Student: What surface does the binder cover? The target is a histidine kinase from an unclassified Pseudomonas, possibly just one domain: MPLKHSNQQLFENLESAALTLDWAAADILRIASGLVVAGKTDEAEDLMEICQNIRAEVELIQALADEQQSSGA

The starting nanobody is: QVQLVESGGGLVQAGGSLRLSCAASGSVSSIKSMGWYRQAPGKERELVAAITIKSGSAYYADSVKGRFTISRDNAKNTVYLQMNSLKPEDTAVYYCAAKLYDDPDLYWGQGTQVTVSS

Co-folded model of the target and the binder:
Amino acid sequence: MPLKHSNQQLFENLESAALTLDWAAADILRIASGLVVAGKTDEAEDLMEICQNIRAEVELIQALADEQQSSGA
Amino acid sequence: QVQLVESGGGLVQAGGSLRLSCAASGSVSSIKSMGWYRQAPGKERELVAAITIKSGSAYYADSVKGRFTISRDNAKNTVYLQMNSLKPEDTAVYYCAAKLYDDPDLYWGQGTQVTVSS
Repeated sequence: MPLKHSNQQLFENLESAALTLDWAAADILRIASGLVVAGKTDEAEDLMEICQNIRAEVELIQALADEQQSSGA
Repeated sequence: QVQLVESGGGLVQAGGSLRLSCAASGSVSSIKSMGWYRQAPGKERELVAAITIKSGSAYYADSVKGRFTISRDNAKNTVYLQMNSLKPEDTAVYYCAAKLYDDPDLYWGQGTQVTVSS
């Protein structure tokens, strides 16, 4: 089994996870914004914190994906 | 600022195909990924597919897997949604959206209507 194919599959899996989570965080932020308009500020703040935590994980996953692409020469 | 312009919508019979296009302009180098949402009358807007601009990695909602394909042409700053085996329940306004680096919000196009008749 070629090492290059294994690294490419890991890269693709990391990119897909980051993409999925990044767009989920955007949906959570839209929902939180609607809660603010409805006067549910405590619930909105909880979702915004979850969104920030997800976005932090997306950054870590993206850094790992970038590392796989540059090291898979 | 980023501007998104959708095209390619229309009326098609069930089982048919359409290809949607979304052309991006302005600060296009700031775009990390692009995607398509759809909204049927009386329903909430839902994510259908998304693609990473740099790598072309893609996501699909379960309801469209195997029927829809998202792709990009970075030379034209354009993302496509190829929709095959269309069903009446795919009838919706389809919106292009972009995620930028360092910005949690989405940027939206104005939408294009897709109508699938039986």

Tutor: It covers a helical face where acidic side chains surround leucines and a tryptophan. All structures and binding outcomes here are computed, not measured. Numbering runs sequentially along each chain, without an antibody scheme. Each trial makes swaps in the template, the best nanobody so far.

Student: Do Ser57→Thr in CDR2 and Lys99→Arg in CDR3 together favour binding or disfavour it?

Tutor: They favour it, by prediction, and this becomes the template. Ser57 only rested against the target's Glu15; threonine adds a hydrogen bond to it and reaches Ser16. Arg99 keeps lysine's salt bridge to the target's Asp22 and contact with Trp23, though it nears the like-charged Arg55. Neither swap can take sole credit.

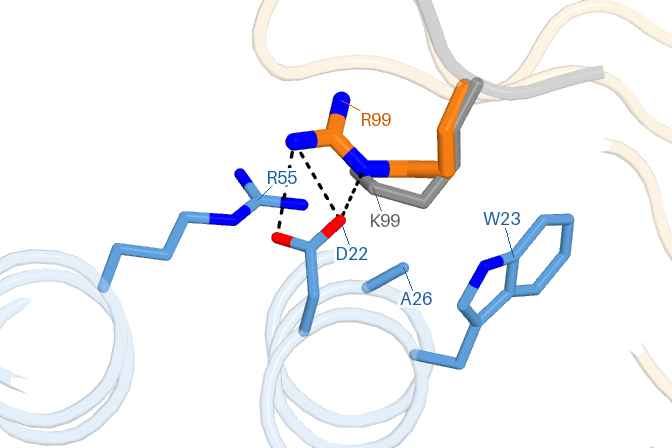
Lys99→Arg beside Asp22, Trp23, Ala26 and Arg55, with the old side chain gray, the new orange and target residues blue. These views use one predicted model apiece and draw its polar contacts as dashes; the description keeps to bonds found in a majority of the models.

Student: Gain, loss or no change from Gly35→Asp in CDR1 with Ala58→Tyr in CDR2?

Tutor: A large predicted loss. Gly35 grazed the target's Trp23, and Ala58 its Ser16 and Leu19. The variant has no reliable placement, and either enlargement could be responsible.

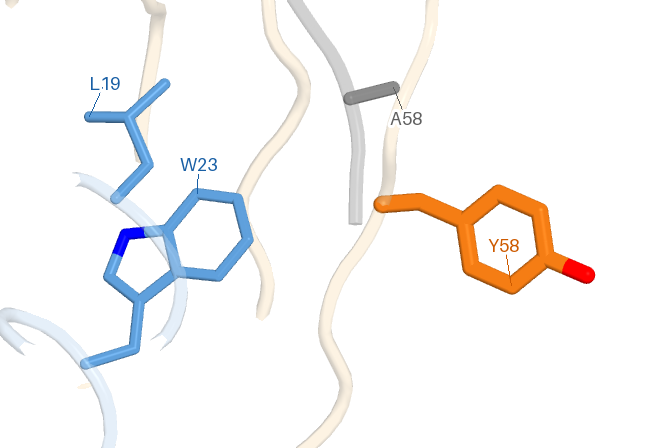
Ala58→Tyr with the target's Leu19 and Trp23.

Student: Does the Thr57→Lys variant retain less affinity than the template?

Tutor: Yes, much less is predicted. Lysine still lies against the target's Glu15 and Ser16, but loses the hydrogen bond and forms no salt bridge. Opposite charges nearby don't guarantee pairing, though these contacts hardly explain so large a drop.

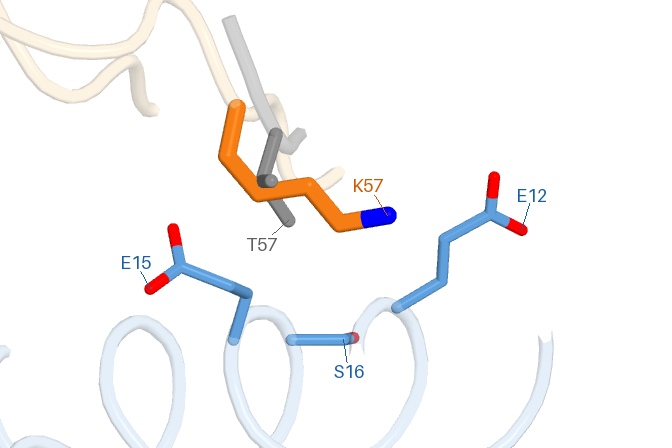
Thr57→Lys with the target's Glu12, Glu15 and Ser16.

Student: If built, would Asp103→Ser in CDR3 beat the template?

Tutor: Probably not; they're predicted to be about even. Neither side chain makes lasting contact with the target, so the template keeps Asp103.

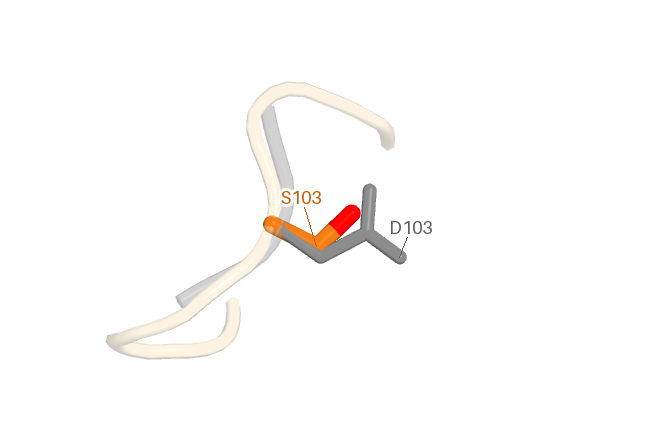
Asp103→Ser, with no target residue near enough to draw.

Student: Is Gly35→Leu tolerated without loss of affinity?

Tutor: No, predicted affinity falls sharply, and no trustworthy binding arrangement emerges. Glycine has no side chain, so it probably leaves room for the target's Trp23 that leucine would fill.

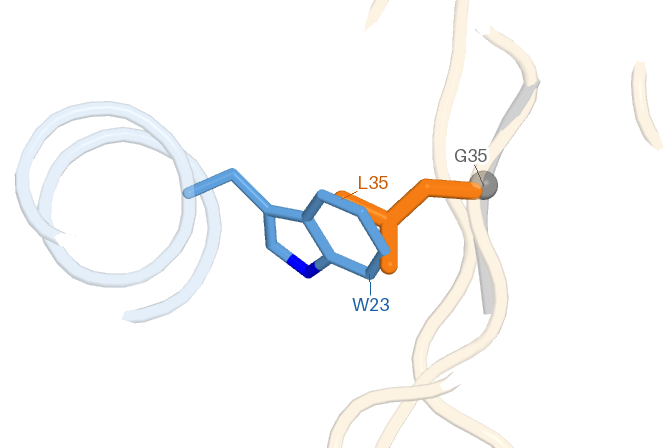
Gly35→Leu near the target's Trp23, with the variant laid onto the template's pose.

Student: How would you classify Ser55→Asp in CDR2 with Pro104→Phe in CDR3: enhancing, neutral or detrimental?

Tutor: Detrimental, in the model. The binder's Ser55 touched the target's Phe11 and hydrogen-bonded to Glu15. Aspartate loses both and puts negative charge beside that glutamate, and Thr57's hydrogen bond goes too. Phe104 keeps proline's backbone hydrogen bond to the target's Arg55 and adds packing there. Repulsion is a plausible cause, but the swaps aren't separated.

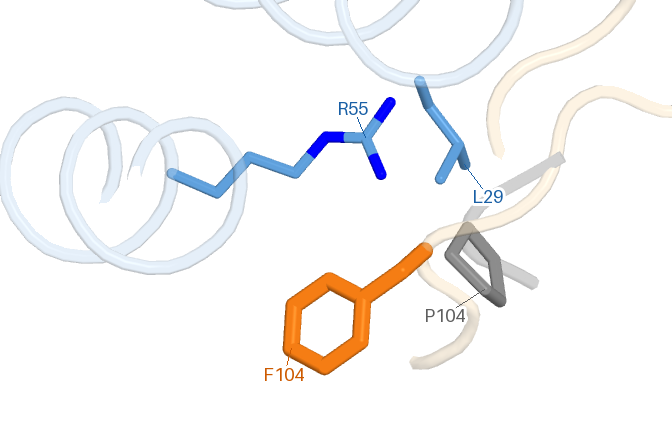
Pro104→Phe with the target's Leu29 and Arg55.

Student: Does Thr57→Ser with Pro104→Phe favour binding or disfavour it?

Tutor: The prediction disfavours it. Serine still touches the target's Glu15 but gives up the hydrogen bond and the Ser16 contact, while the binder's Thr52 leaves Leu19. Phe104 leans on the target's Arg55 without the backbone bond. Both variants carrying Phe104 fall short, but each has another swap.

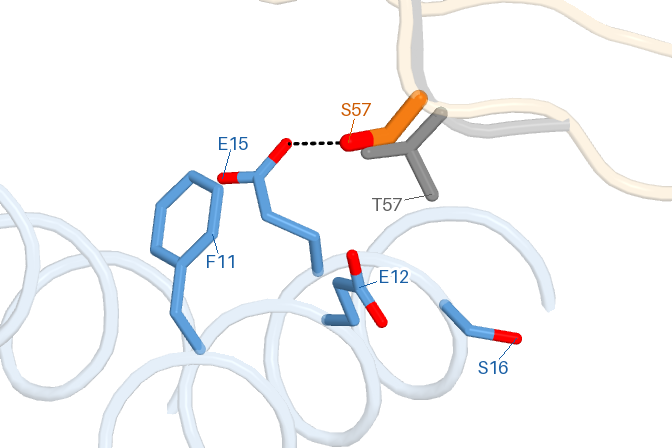
Thr57→Ser with the target's Phe11, Glu12, Glu15 and Ser16.

Student: Gain, loss or no change from Asp105→Asn in CDR3?

Tutor: Essentially no predicted change, so the template stays. Both residues merely brush the target's Leu29, where the charge seems to matter little.

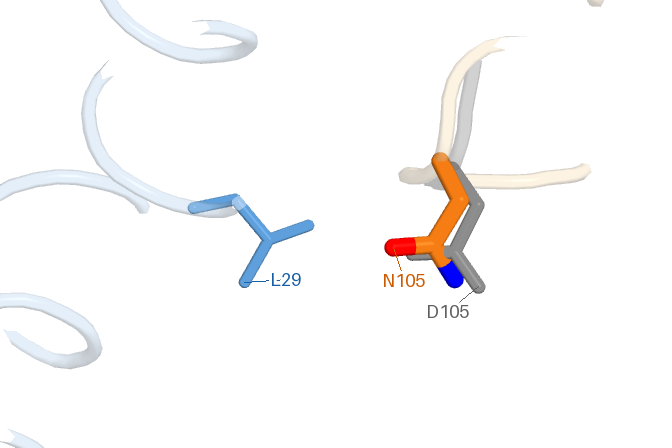
Asp105→Asn near the target's Leu29.

Student: Does Ser33→Ile in CDR1 leave less affinity than the template has?

Tutor: Yes, far less is expected, and the model cannot place the variant with confidence. Serine both hydrogen-bonded to the target's Trp23 and nestled against it. Isoleucine's side chain cannot make that bond, and its bulk may crowd the ring.

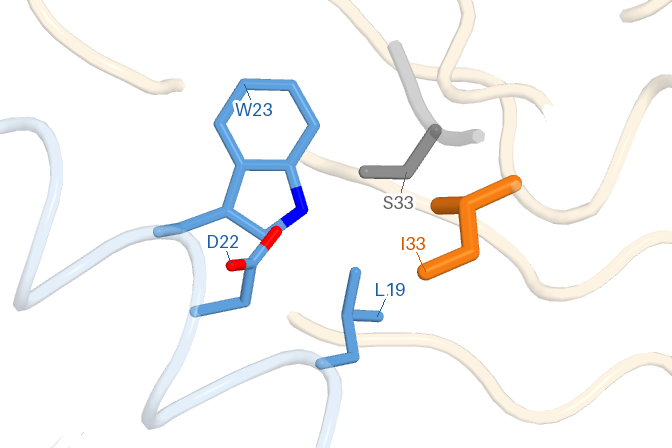
Ser33→Ile with the target's Leu19, Asp22 and Trp23.

Student: Would a nanobody built with Gly35→Ser and Arg99→Ser beat the template?

Tutor: Probably not; it's predicted to fall far short, with no dependable pose. Serine at 99 is likely too short to replace arginine's contacts with the target's Asp22 and Trp23, while at 35 it adds atoms beside Trp23. Either could hurt.

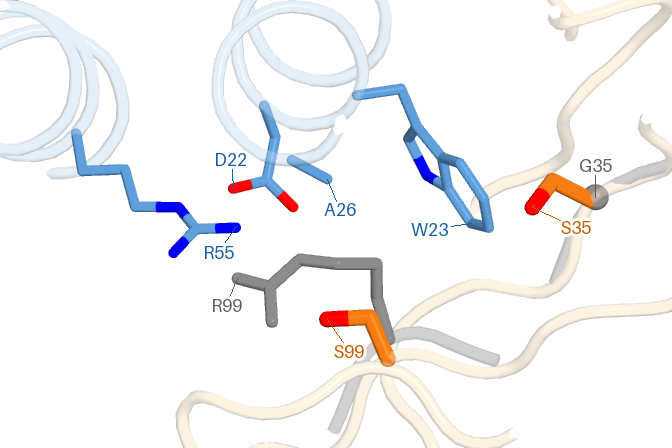
Arg99→Ser and Gly35→Ser laid onto the template's pose, with the target's Asp22, Trp23, Ala26 and Arg55.

Student: Is Pro104→Asp tolerated without loss of affinity?

Tutor: Yes, with predicted affinity about unchanged. Aspartate keeps the backbone bond to the target's Arg55 and adds packing and a salt bridge there. Meanwhile the binder's Tyr59 loses the target's Leu19 and Thr20, perhaps cancelling the benefit. Proline stays.

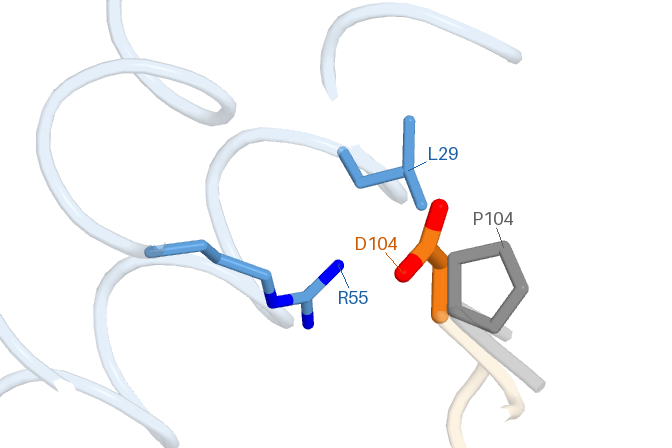
Pro104→Asp with the target's Leu29 and Arg55.

Student: Is Ala58→Leu enhancing, neutral or detrimental?

Tutor: Neutral, as modelled, so alanine stays. Leucine, like alanine, only skims the target's Ser16 and Leu19. This position accepts some bulk, which points suspicion toward Asp35 in the earlier pair without clearing Tyr58.

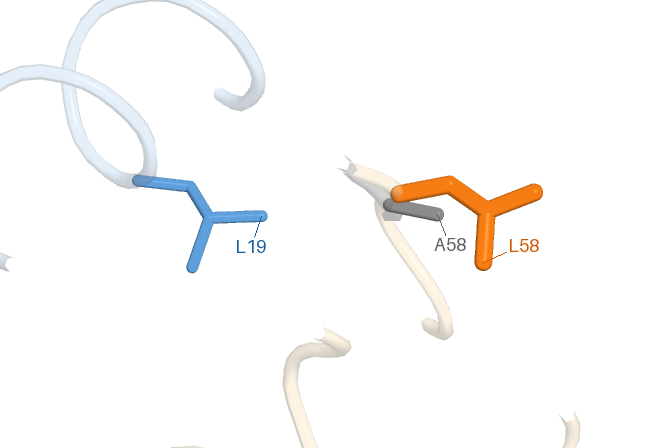
Ala58→Leu near the target's Leu19.

Student: Does Asp105→Arg favour binding or disfavour it?

Tutor: Neither, the prediction suggests, and the template stands. Even with its charge reversed, the residue just brushes the target's Leu29. Nearby, the binder's Arg99 reaches Ala26, and Pro104 trades its backbone bond for packing against the target's Leu29 and Arg55.

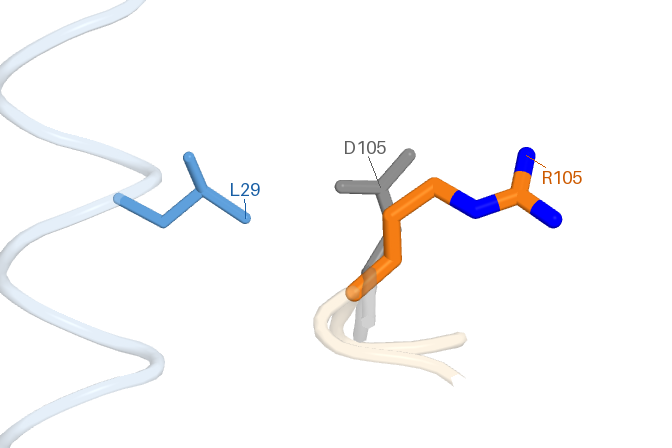
Asp105→Arg near the target's Leu29.

Student: Gain, loss or no change from Ser33→Asn?

Tutor: A predicted loss, though milder than with isoleucine. Asparagine preserves the hydrogen bond and packing with the target's Trp23, and even reaches Leu19. I infer that small size matters here along with hydrogen bonding.

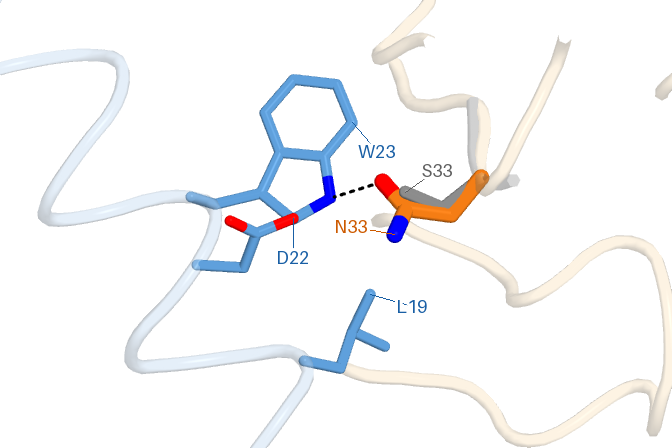
Ser33→Asn with the target's Leu19, Asp22 and Trp23.

Student: Does Thr57→Ile retain less affinity than the template?

Tutor: No, it's predicted to retain about the same, so threonine stays. Isoleucine drops the hydrogen bond but contacts the target's Glu12 as well as Glu15 and Ser16, while the binder's Tyr59 loses Leu19 and Thr20. Threonine and isoleucine both branch near the backbone, unlike serine and lysine, so shape may count for more than that bond.

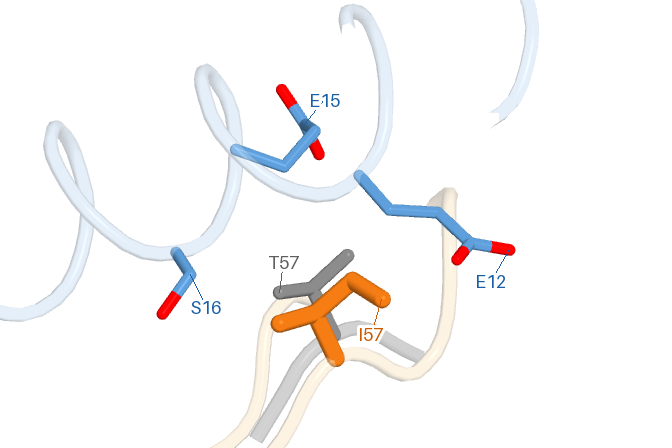
Thr57→Ile with the target's Glu12, Glu15 and Ser16.

Student: If built, would Gly35→Pro with Ala98→Glu in CDR3 beat the template?

Tutor: Probably not; the prediction puts it far behind, without a credible pose. Both original residues sit at the fringe of the target's Trp23. Proline could distort the backbone, and glutamate brings bulk and charge, but their effects can't be told apart.

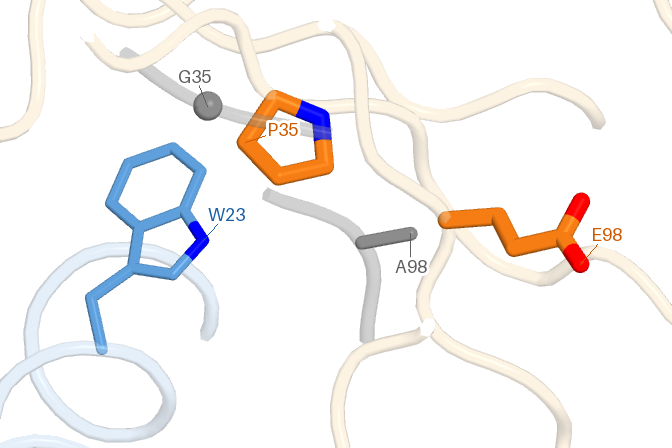
Gly35→Pro and Ala98→Glu near the target's Trp23.

Student: Is Gly35→Trp tolerated without loss of affinity?

Tutor: No, much of the predicted affinity is lost. Where glycine hardly met the target's Trp23, tryptophan presses against Ser16, Leu19 and Trp23, but the nanobody now sits differently. The new ring probably doesn't fit the original arrangement, so extra contacts needn't mean improvement.

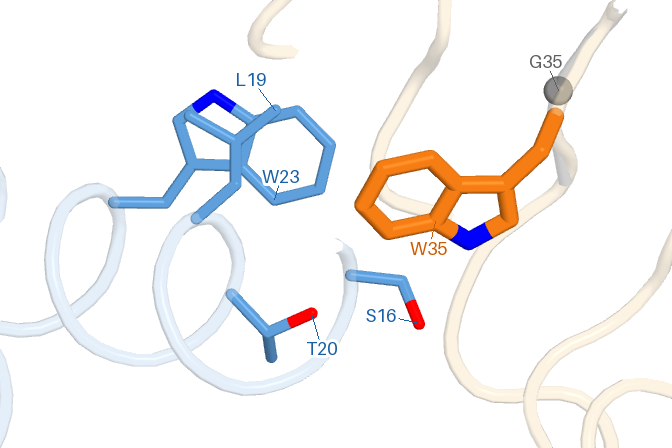
Gly35→Trp with the target's Ser16, Leu19, Thr20 and Trp23, the old binder laid onto the new pose.

Student: Would you class Arg99→Phe as enhancing, neutral or detrimental?

Tutor: Enhancing, by prediction, and it becomes the template. Phenylalanine gives up the salt bridge but lies against the target's Asp22, Trp23 and Ala26, and removes the positive charge near Arg55. Snug packing and less repulsion may explain the gain. The binder's Lys32 also gains a hydrogen bond to Gln62 and Pro104 meets Leu29, although Thr57 loses its bond to Glu15 and Tyr59 leaves Thr20.

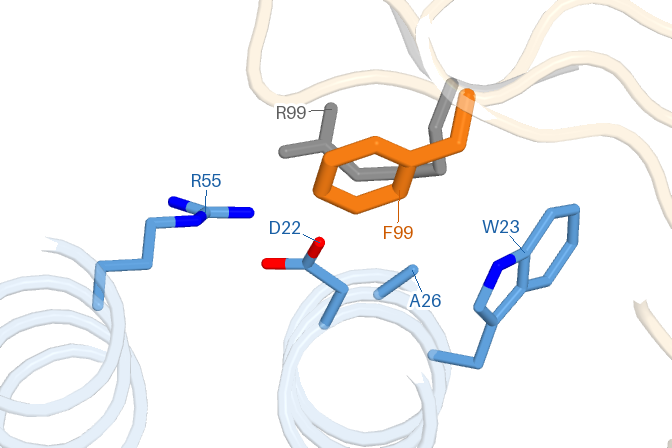
Arg99→Phe with the target's Asp22, Trp23, Ala26 and Arg55.

Student: Which design is best overall?

Tutor: That one, carrying Ser57→Thr and Lys99→Phe relative to the start. Its predicted binding is far better than the starting nanobody's, with moderate confidence in the interface: QVQLVESGGGLVQAGGSLRLSCAASGSVSSIKSMGWYRQAPGKERELVAAITIKSGTAYYADSVKGRFTISRDNAKNTVYLQMNSLKPEDTAVYYCAAFLYDDPDLYWGQGTQVTVSS

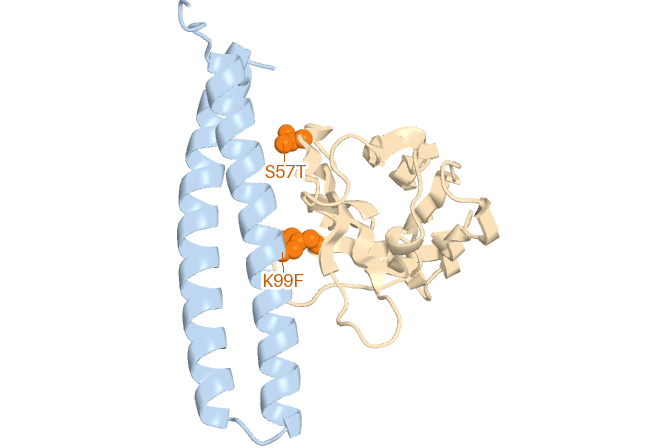
The final complex, target pale blue and binder pale orange, with side chains that differ from the start as orange spheres.

Student: What does this target want from a binder?

Tutor: The predictions favour a close fit around its Trp23, supplied by the binder's Ser33, Tyr37, Leu47, Ala50, Ala97, Phe99 and Leu106. They favour a small hydrogen-bonding residue at 33, glycine at 35 and an aromatic ring at 99.

Around that core, the binder's Lys32 pairs with the target's Asp22, Tyr37 bonds to Asp27, and Thr52 and Tyr59 cover Leu19, though none was varied. Beside the target's Glu15, the predictions favour threonine or isoleucine at binder position 57 and, less certainly, serine at 55. Proline and aspartate serve equally at 104, while 103 and 105 offer little leverage.

They argue against any side chain at 35, larger residues at 33, lysine at 57 and, tentatively, negative charge facing the target's Glu15.